# Side-chain swaps in a minibinder against Cc_ptp.q_1.10

The target is Cc_ptp.q_1.10: MGCGNSKALTRKGLIKFIENKNAAKLINQEHKDLMNEKEEGTFGASIATGYFGDCQNENEGLYFDHSRVVLQIENGSHTYINASYIDGFDYQDAYITMKTPLSRMAIFKFWWMVWEHQSESIVMLNTPKTDQNIYRIPYWHPEEGSSLQCGKLKITTSKFHLDHQNFELTKLIVTHEGGSSLYVNHYSYYNWQKDHILPRTSDFLDFMRMVSLYRYTTVTPVTCKGYKNPMIVHCSDGLERSMVFCAIDISISQIRKTGKLNLYSNVLKLRRDRYDCLKKVNYYLYCYLVLYFYVSFYM

The starting minibinder, which serves as the first template: MTDEEIREIARKLAQFQVNGEDPTEELVELIESMDDEEYGKYGIYLLYLQPAEYARRYVGEEPEQRFRRLAGL

A model of the two together, with the target as the first chain:
């Protein structure tokens, strides 16, 4: 049915929509309608073998069978991980989203997932810089030259480190004992301290543009054309901040390629890939606001 | 809350953000107390403060004045 077509907006349409004095009411109603859409799928693998110990609630641990990441570690003996594939605008498996790995087993599976997918970018959107869970069991070593061992994989922190105003970029080297290596850009966004105090739209958009720019550094030039390996995007619950990143990135692609935005349809698709994501209306609103800024100043 | 109160909250937060400072606990509590409509208005007002700054820098005073009016300034 054609409900999504009534929400498609041109650049000028988006500007008028946000600048309407009733914009807040309209966006809130749109999100309420979105929350009433049925999500179809099963959770057999996550219910049977998933890890709920690190979750604030069970929805963080429920991953659709149709979109879950399947691992092949050591002939398939460790096939389950709490992670979902996310389609991009016109590109299957553009991202993998998940909750930040906080246990030794989760960290082990995380790095084997990165290796198996040859992912060259990790975007970390965790709550504050003082999140002690990360420091208690970090999934990468913060010191230059230091390493973390994950079975046959060794994760070494290189000397390349850039401290930007809103994020840190660290290059990590994943080495398999057979001699093969993978270079990974690790982006830690730290200017998102509270859930209700969202980053300035310009700051977050600039971060996303910097992520795009740095993907064309020395570690990616050979593969910059054609298919892209999945970008890993994670946050504390794997449901909100990481999906804001994906929603905005997908929507920018949609605007550039079609001249129109349908955020409702984009978020509906995301909720079909990651169960119960973008449930808080303030994050749905935030996507619109970043996109308003984008079309006002970058188009 | 009234629309003017919401604008004042957005203006105060914008100032903390410009200064690179954490907002006060009192301001955070006010924002956290908002219902969905109040929060939506707050977010939109906060947004308009950014475009006014960038419009003055890149385009000129006429667009800046437009965004200031949208922010209630």
């Amino acid at each position: 049915m054609g409900c999504g077509n009534s929400k498609a907006l041109t650049r000028k349409g988006l500007i008028k929509f946000i600048e309407n004095k009733n914009a807040a009411k309209l966006i809130n109603q749109e999100h309420k309608d979105l929350m009433n859409e049925k999500e179809e799928g099963t959770f057999g693998a996550s219910i049977a073998t998933g890890y709920f110990g690190d979750c604030q609630n069970e929805n963080e641990g429920l991953y659709f069978d149709h979109s879950r990441v399947v691992l092949q570690i050591e002939n398939g003996s460790h096939t389950y991980i709490n992670a979902s594939y996310i389609d991009g605008f016109d590109y299957q498996d553009a991202y993998i989203t998940m909750k930040t790995p906080l246990s030794r087993m989760a960290i082990f599976k995380f790095w084997w997932m990165v290796w198996e997918h040859q992912s060259e970018s990790i975007v970390m959107l965790n709550t504050p810089k003082t999140d002690q869970n990360i420091y208690r069991i970090p999934y990468w070593h913060p010191e230059e030259g230091s390493s973390l061992q994950c079975g046959k994989l060794k994760i070494t922190t290189s000397k390349f480190h850039l401290d930007h105003q809103n994020f840190e970029l660290t290059k990590l080297i994943v080495t398999h004992e057979g001699g093969s290596s993978l270079y990974v850009n690790h982006y830690s966004y730290y200017n998102w301290q509270k859930d209700h105090i969202l980053p300035r739209t310009s700051d977050f958009l600039d971060f996303m543009r910097m992520v795009s720019l740095y993907r064309y550094t020395t570690v990616t030039p050979v593969t910059c054309k054609g298919y892209k390996n999945p970008m890993i995007v994670h946050c504390s619950d794997g449901l909100e901040r990481s999906m804001v990143f994906c929603a905005i990135d997908i929507s920018i692609s949609q605007i550039r390629k079609t001249g129109k935005l349908n955020l409702y349809s984009n978020v509906l698709k995301l909720r079909r890939d990651r169960y119960d994501c973008l449930k808080k209306v303030n994050y749905y609103l935030y996507c619109y606001l970043v996109l308003y800024f984008y079309v006002s100043f970058y188009m | 809350m009234t629309d003017e109160e919401i604008r004042e909250i957005a203006r105060k937060l914008a100032q903390f953000q410009v200064n690179g400072e954490d907002p006060t606990e009192e301001l955070v509590e006010l924002i956290e107390s908002m219902d969905d409509e109040e929060y939506g208005k707050y977010g939109i007002y906060l947004l308009y403060l950014q475009p006014a700054e960038y419009a003055r820098r890149y385009v000129g005073e006429e667009p800046e004045q437009r965004f200031r009016r949208l922010a209630g300034l």

All structures here are computed rather than measured, as is every verdict on whether a swap strengthens binding, weakens it or leaves it alone.

## L47->F

What happens when L47, in the binder's third helix, becomes phenylalanine?

Predicted affinity falls sharply, and the template keeps its leucine. L47 lies against target residues T201, L289, Y292 and F293. Of these, the phenylalanine retains only L289, turning instead toward the target's I18, A24, I27 and L285. The whole binder shifts: its Q17 gains hydrogen bonds to target L198 and R200, but its D36 leaves target N28 and V281, and its Y39 leaves L198. Both side chains are hydrophobic, so the likely problem is shape, with a broad, rigid ring unable to sit where leucine does.

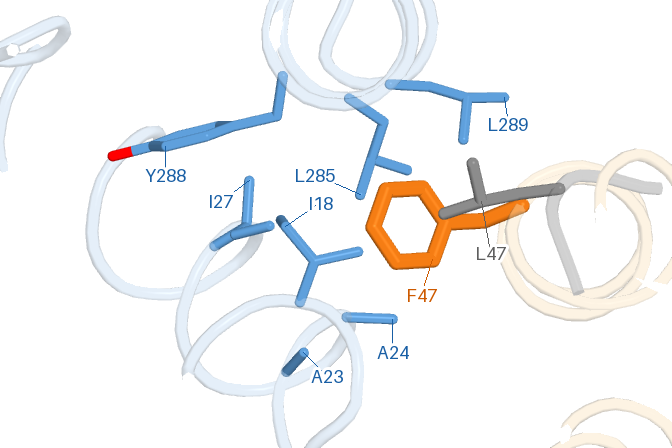
L47->F, with the old binder laid onto the new pose, the old side chain in gray, the new one in orange, and target residues including I18, A24, I27, L285 and L289 in blue. Here and below, any dashes link polar atoms that lie close in one sampled model; a bond that most other predictions lack is treated as absent in the text.

## Q17->E

How does the design respond to glutamate in place of Q17, in its first helix?

The mutant is far less likely to bind, by the model, and is set aside. Q17 rests against the target's R200, so a negative charge might seem a natural partner. Yet the mutant cannot be placed on the target with any confidence, which leaves no new contacts to explain the loss.

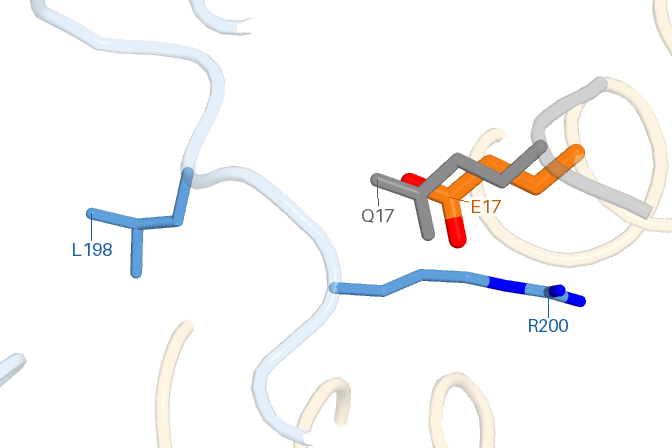
Q17->E, shown with target residues L198 and R200.

## F67->T

Suppose F67, in the binder's fourth helix, becomes a small, polar threonine. What follows?

Predicted binding is essentially unchanged, and F67 stays in the template. The phenylalanine contacts target Y292 and F297, whereas threonine sits against target R209 and M210 and hydrogen-bonds to R209. Its neighbors change partners too. Binder R66 trades its salt bridge with target E19 for one with D206, binder P63 and R66 reach target Y298, and binder L70 leaves E19. The new interactions plausibly make up for the old ones.

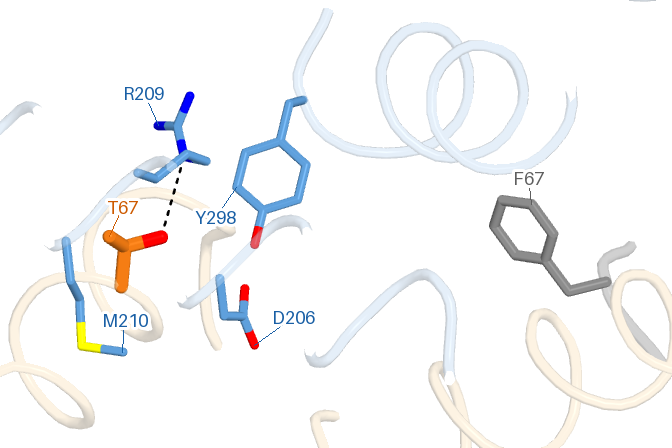
F67->T, with the old binder superimposed on the new pose, beside target D206, R209, M210 and Y298.

## Y48->F

What is the effect of removing the hydroxyl from Y48, in the binder's third helix?

The swap is predicted to boost binding, and this mutant becomes the template. Tyrosine lies against target E19 and Y292 and donates a hydrogen bond to the backbone of target I18. Phenylalanine gives up that bond but keeps the packing. Elsewhere, binder Q17 gains a hydrogen bond to the backbone of target L198, while binder Q50 loses one to the backbone of T201. The binder's P51 and Y54 also part from target F297 and F293, respectively.

A hydroxyl must shed water to enter an interface, and its hydrogen bond here may not repay that cost. The ring seems to be the useful part.

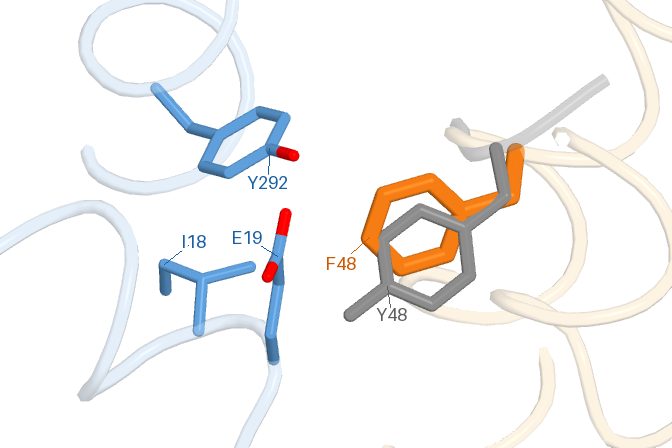
Y48->F among target residues I18, E19 and Y292.

## E37->D

Aspartate has glutamate's charge on a shorter side chain. How does it fare at binder position 37, in the third helix?

Computed binding goes down, so E37 is retained. The glutamate only grazes target N28, while aspartate forms a hydrogen bond with it, so the contacts do not account for the decline. One possibility is that aspartate, a poorer helix former, makes this part of the binder less stable.

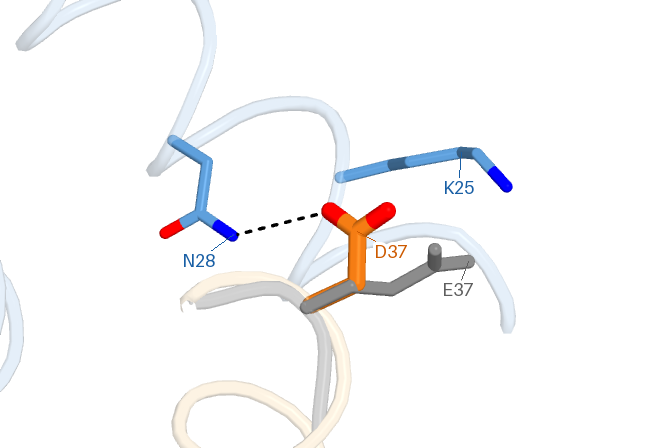
E37->D near target residues K25 and N28.

## F67->M

What does a flexible methionine do in place of the binder's F67?

Predicted affinity holds about level, and the template is unaltered. In this template F67 leans on target F297, and methionine does the same. Nearby, binder L47 picks up target F293, binder F48 reaches target I18, and binder Q50 hydrogen-bonds to target T201, without a net benefit. A long, pliable hydrophobic chain can apparently stand in for the ring.

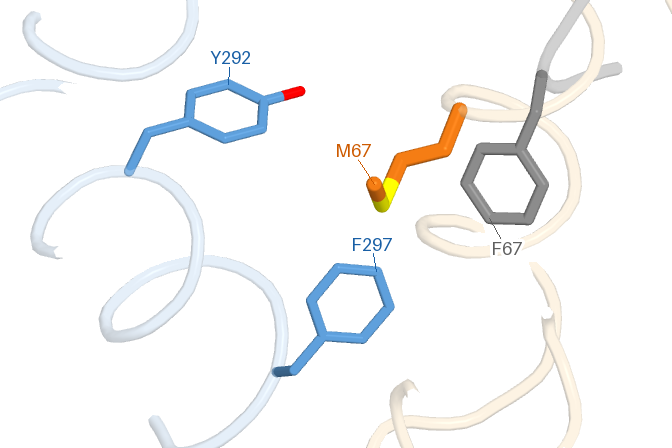
F67->M with the target's Y292 and F297.

## I44->L

How does the binder fare when I44, in its third helix, is swapped for the isomer leucine?

Predicted binding is reduced, and isoleucine stays. Both residues sit against target A23 and A24, so their partners offer no explanation. Isoleucine branches closer to the backbone than leucine does, and may fit more snugly over these small alanines.

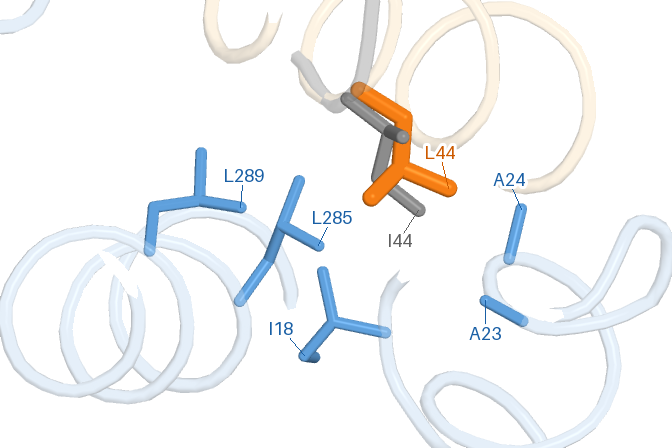
I44->L amid target I18, A23, A24, L285 and L289.

## E37->K

What comes of reversing the charge at binder position 37?

Computed binding drops steeply, and the swap is dropped. E37 makes only glancing contact with target N28, yet the lysine mutant has no reliable modelled position on the target. Repulsion from the nearby target K25 is a possible cause, though there are no contacts to confirm it. Since aspartate also does worse than glutamate, negative charge alone does not seem to be enough here.

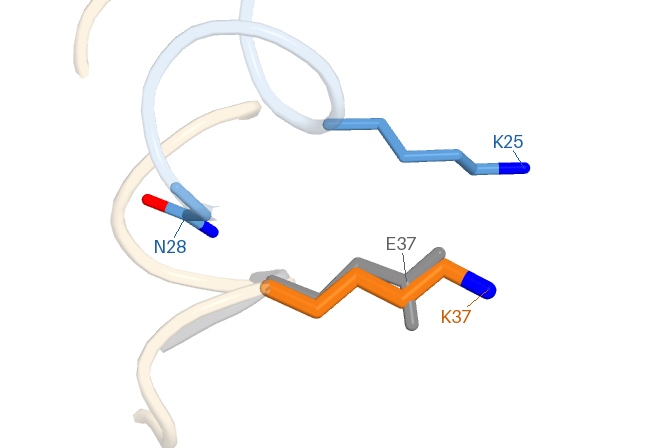
E37->K, with the mutant laid onto the template's pose, beside target K25 and N28.

## F48->I

If the binder's F48 becomes isoleucine, still hydrophobic but no longer aromatic, what is the result?

By the model, this mutant is much less likely to bind, and F48 remains. The ring lies against target E19 and Y292, whereas isoleucine finds no lasting partner. The binder moves, pulling its F67 off target F297 and its L70 off E19. Binder P63 now meets target F297 and Y298, and binder E64 forms a salt bridge with target R209, but these do not compensate. Tyrosine and phenylalanine both reach E19 and Y292, which suggests that the site calls for the length and flat face of a ring.

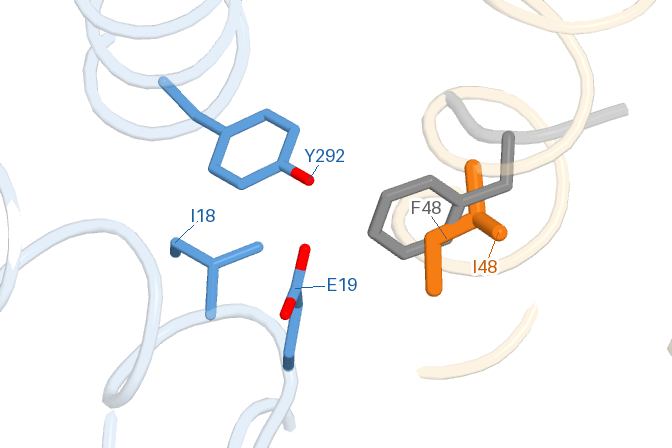
F48->I, shown with target I18, E19 and Y292.

## F67->L

How does leucine compare with phenylalanine at binder position 67?

Predicted affinity falls, leaving the template as it is. Leucine does not maintain the ring's contact with target F297 or settle on another partner, although binder P51 now touches F297. Methionine keeps F297 and threonine finds R209 and M210, so a reading that fits all three swaps is that this position tolerates different chemistries as long as it engages the target.

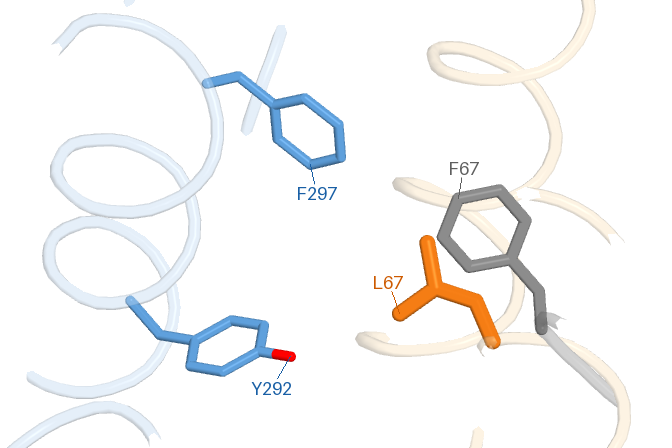
F67->L alongside target residues Y292 and F297.

## V28->I

What does one more carbon do at V28, in the binder's second helix?

The swap is predicted to diminish binding and is not carried forward. Valine touches both K194 and I197 in a target loop, while isoleucine touches only I197. The larger side chain perhaps keeps the loop from settling as closely against the helix.

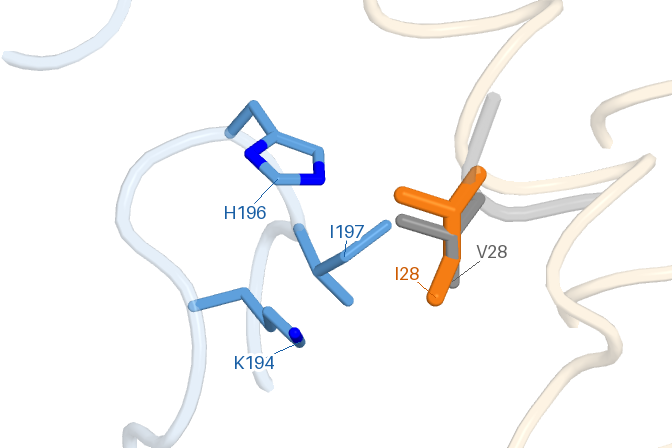
V28->I next to target K194, H196 and I197.

## I31->N

One turn along the same binder helix, what happens if I31 becomes asparagine?

Predicted binding is greatly reduced, so the template keeps I31. Isoleucine nestles against target H196 and I197, but asparagine hardly reaches either, and binder L70 also loses target E19. A short polar amide is probably a poor cover for the nonpolar surface of this loop.

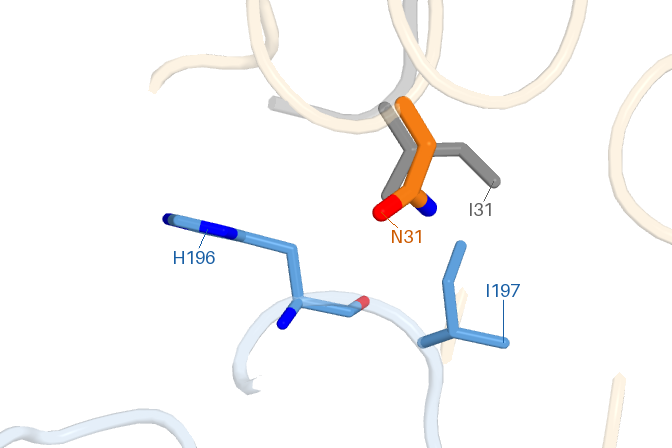
I31->N with target residues H196 and I197.

## D22->Y

D22 lies in a binder loop. What is the outcome of putting tyrosine there?

Computed binding goes down by a wide margin, and aspartate stays. D22 just brushes target K129, and tyrosine makes no consistent contact, a difference too small to explain the result. The swap may disturb the loop's shape, or remove a helpful negative charge near the target's K129 and K194.

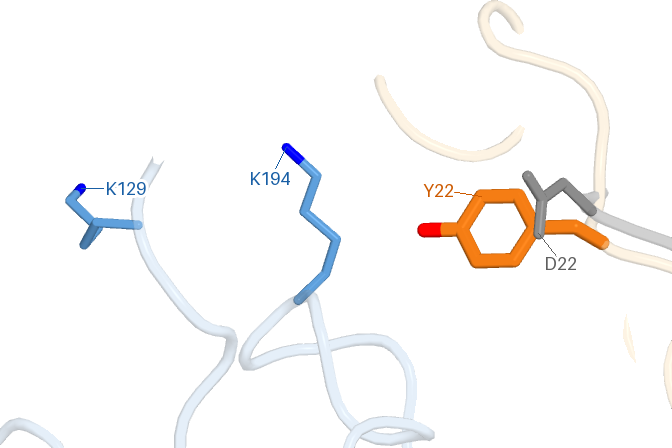
D22->Y, shown with the target's K129 and K194.

## P51->A

How does the design respond when P51, in its third helix, becomes alanine?

Predicted affinity rises sharply, and the mutant becomes the template. In the preceding template the proline has no stable contact, whereas alanine rests on target F297. Neighbors on the helix engage as well: binder L47 meets target F293, F48 meets target I18, and Q50 regains its hydrogen bond to the backbone of target T201. Binder Q17 loses its bond to the backbone of target L198.

Proline lacks the backbone NH needed for a helical hydrogen bond, while alanine favors helices strongly. A more regular helix may therefore seat several side chains better at once.

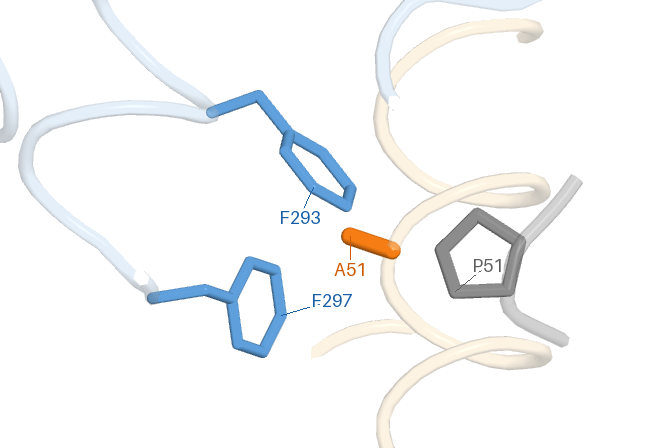
P51->A beside target residues F293 and F297.

## Y48->F/P51->A

The best design overall carries Y48->F/P51->A. Its interface is predicted with confidence, and by the model it is far more likely to bind than the starting design.

Its sequence: MTDEEIREIARKLAQFQVNGEDPTEELVELIESMDDEEYGKYGIYLLFLQAAEYARRYVGEEPEQRFRRLAGL

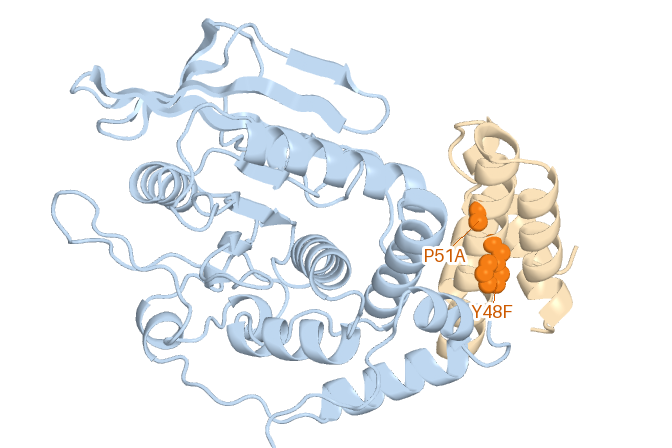
The whole final complex, with the target in pale blue, the binder in pale orange and the side chains from Y48->F/P51->A as orange spheres.

## What this target wants from a binder

The predictions favor a third helix that lays well-fitted hydrophobic side chains across the target's helices. They prefer isoleucine at binder position 44 over target A23 and A24, and leucine at 47 against target L289, Y292 and F293. They also prefer phenylalanine at 48 against target I18, E19 and Y292, and alanine at 51 on target F297. Binder D36, Y39, Q50 and Y54 add hydrogen bonds and packing, though no swap tests them.

On one flank, the favored residues are nonpolar V28 and I31 against target I197, and neutral Q17 beside target R200. On the other, binder R66 pairs with target E19, and position 67 is more permissive, accepting phenylalanine, methionine or, in the starting design, threonine, but doing worse with leucine. The binder's peripheral E37 and D22 are worth keeping, and D22 hydrogen-bonds to target Q193 in the final model.

The predictions weigh most heavily against phenylalanine at binder position 47, isoleucine in place of the ring at 48, proline at 51, a polar amide at 31, glutamate at 17, lysine at 37 and tyrosine at 22. Even conservative swaps at 28, 37 and 44 lower computed binding, so a side chain's exact shape appears to matter as well as its chemical class.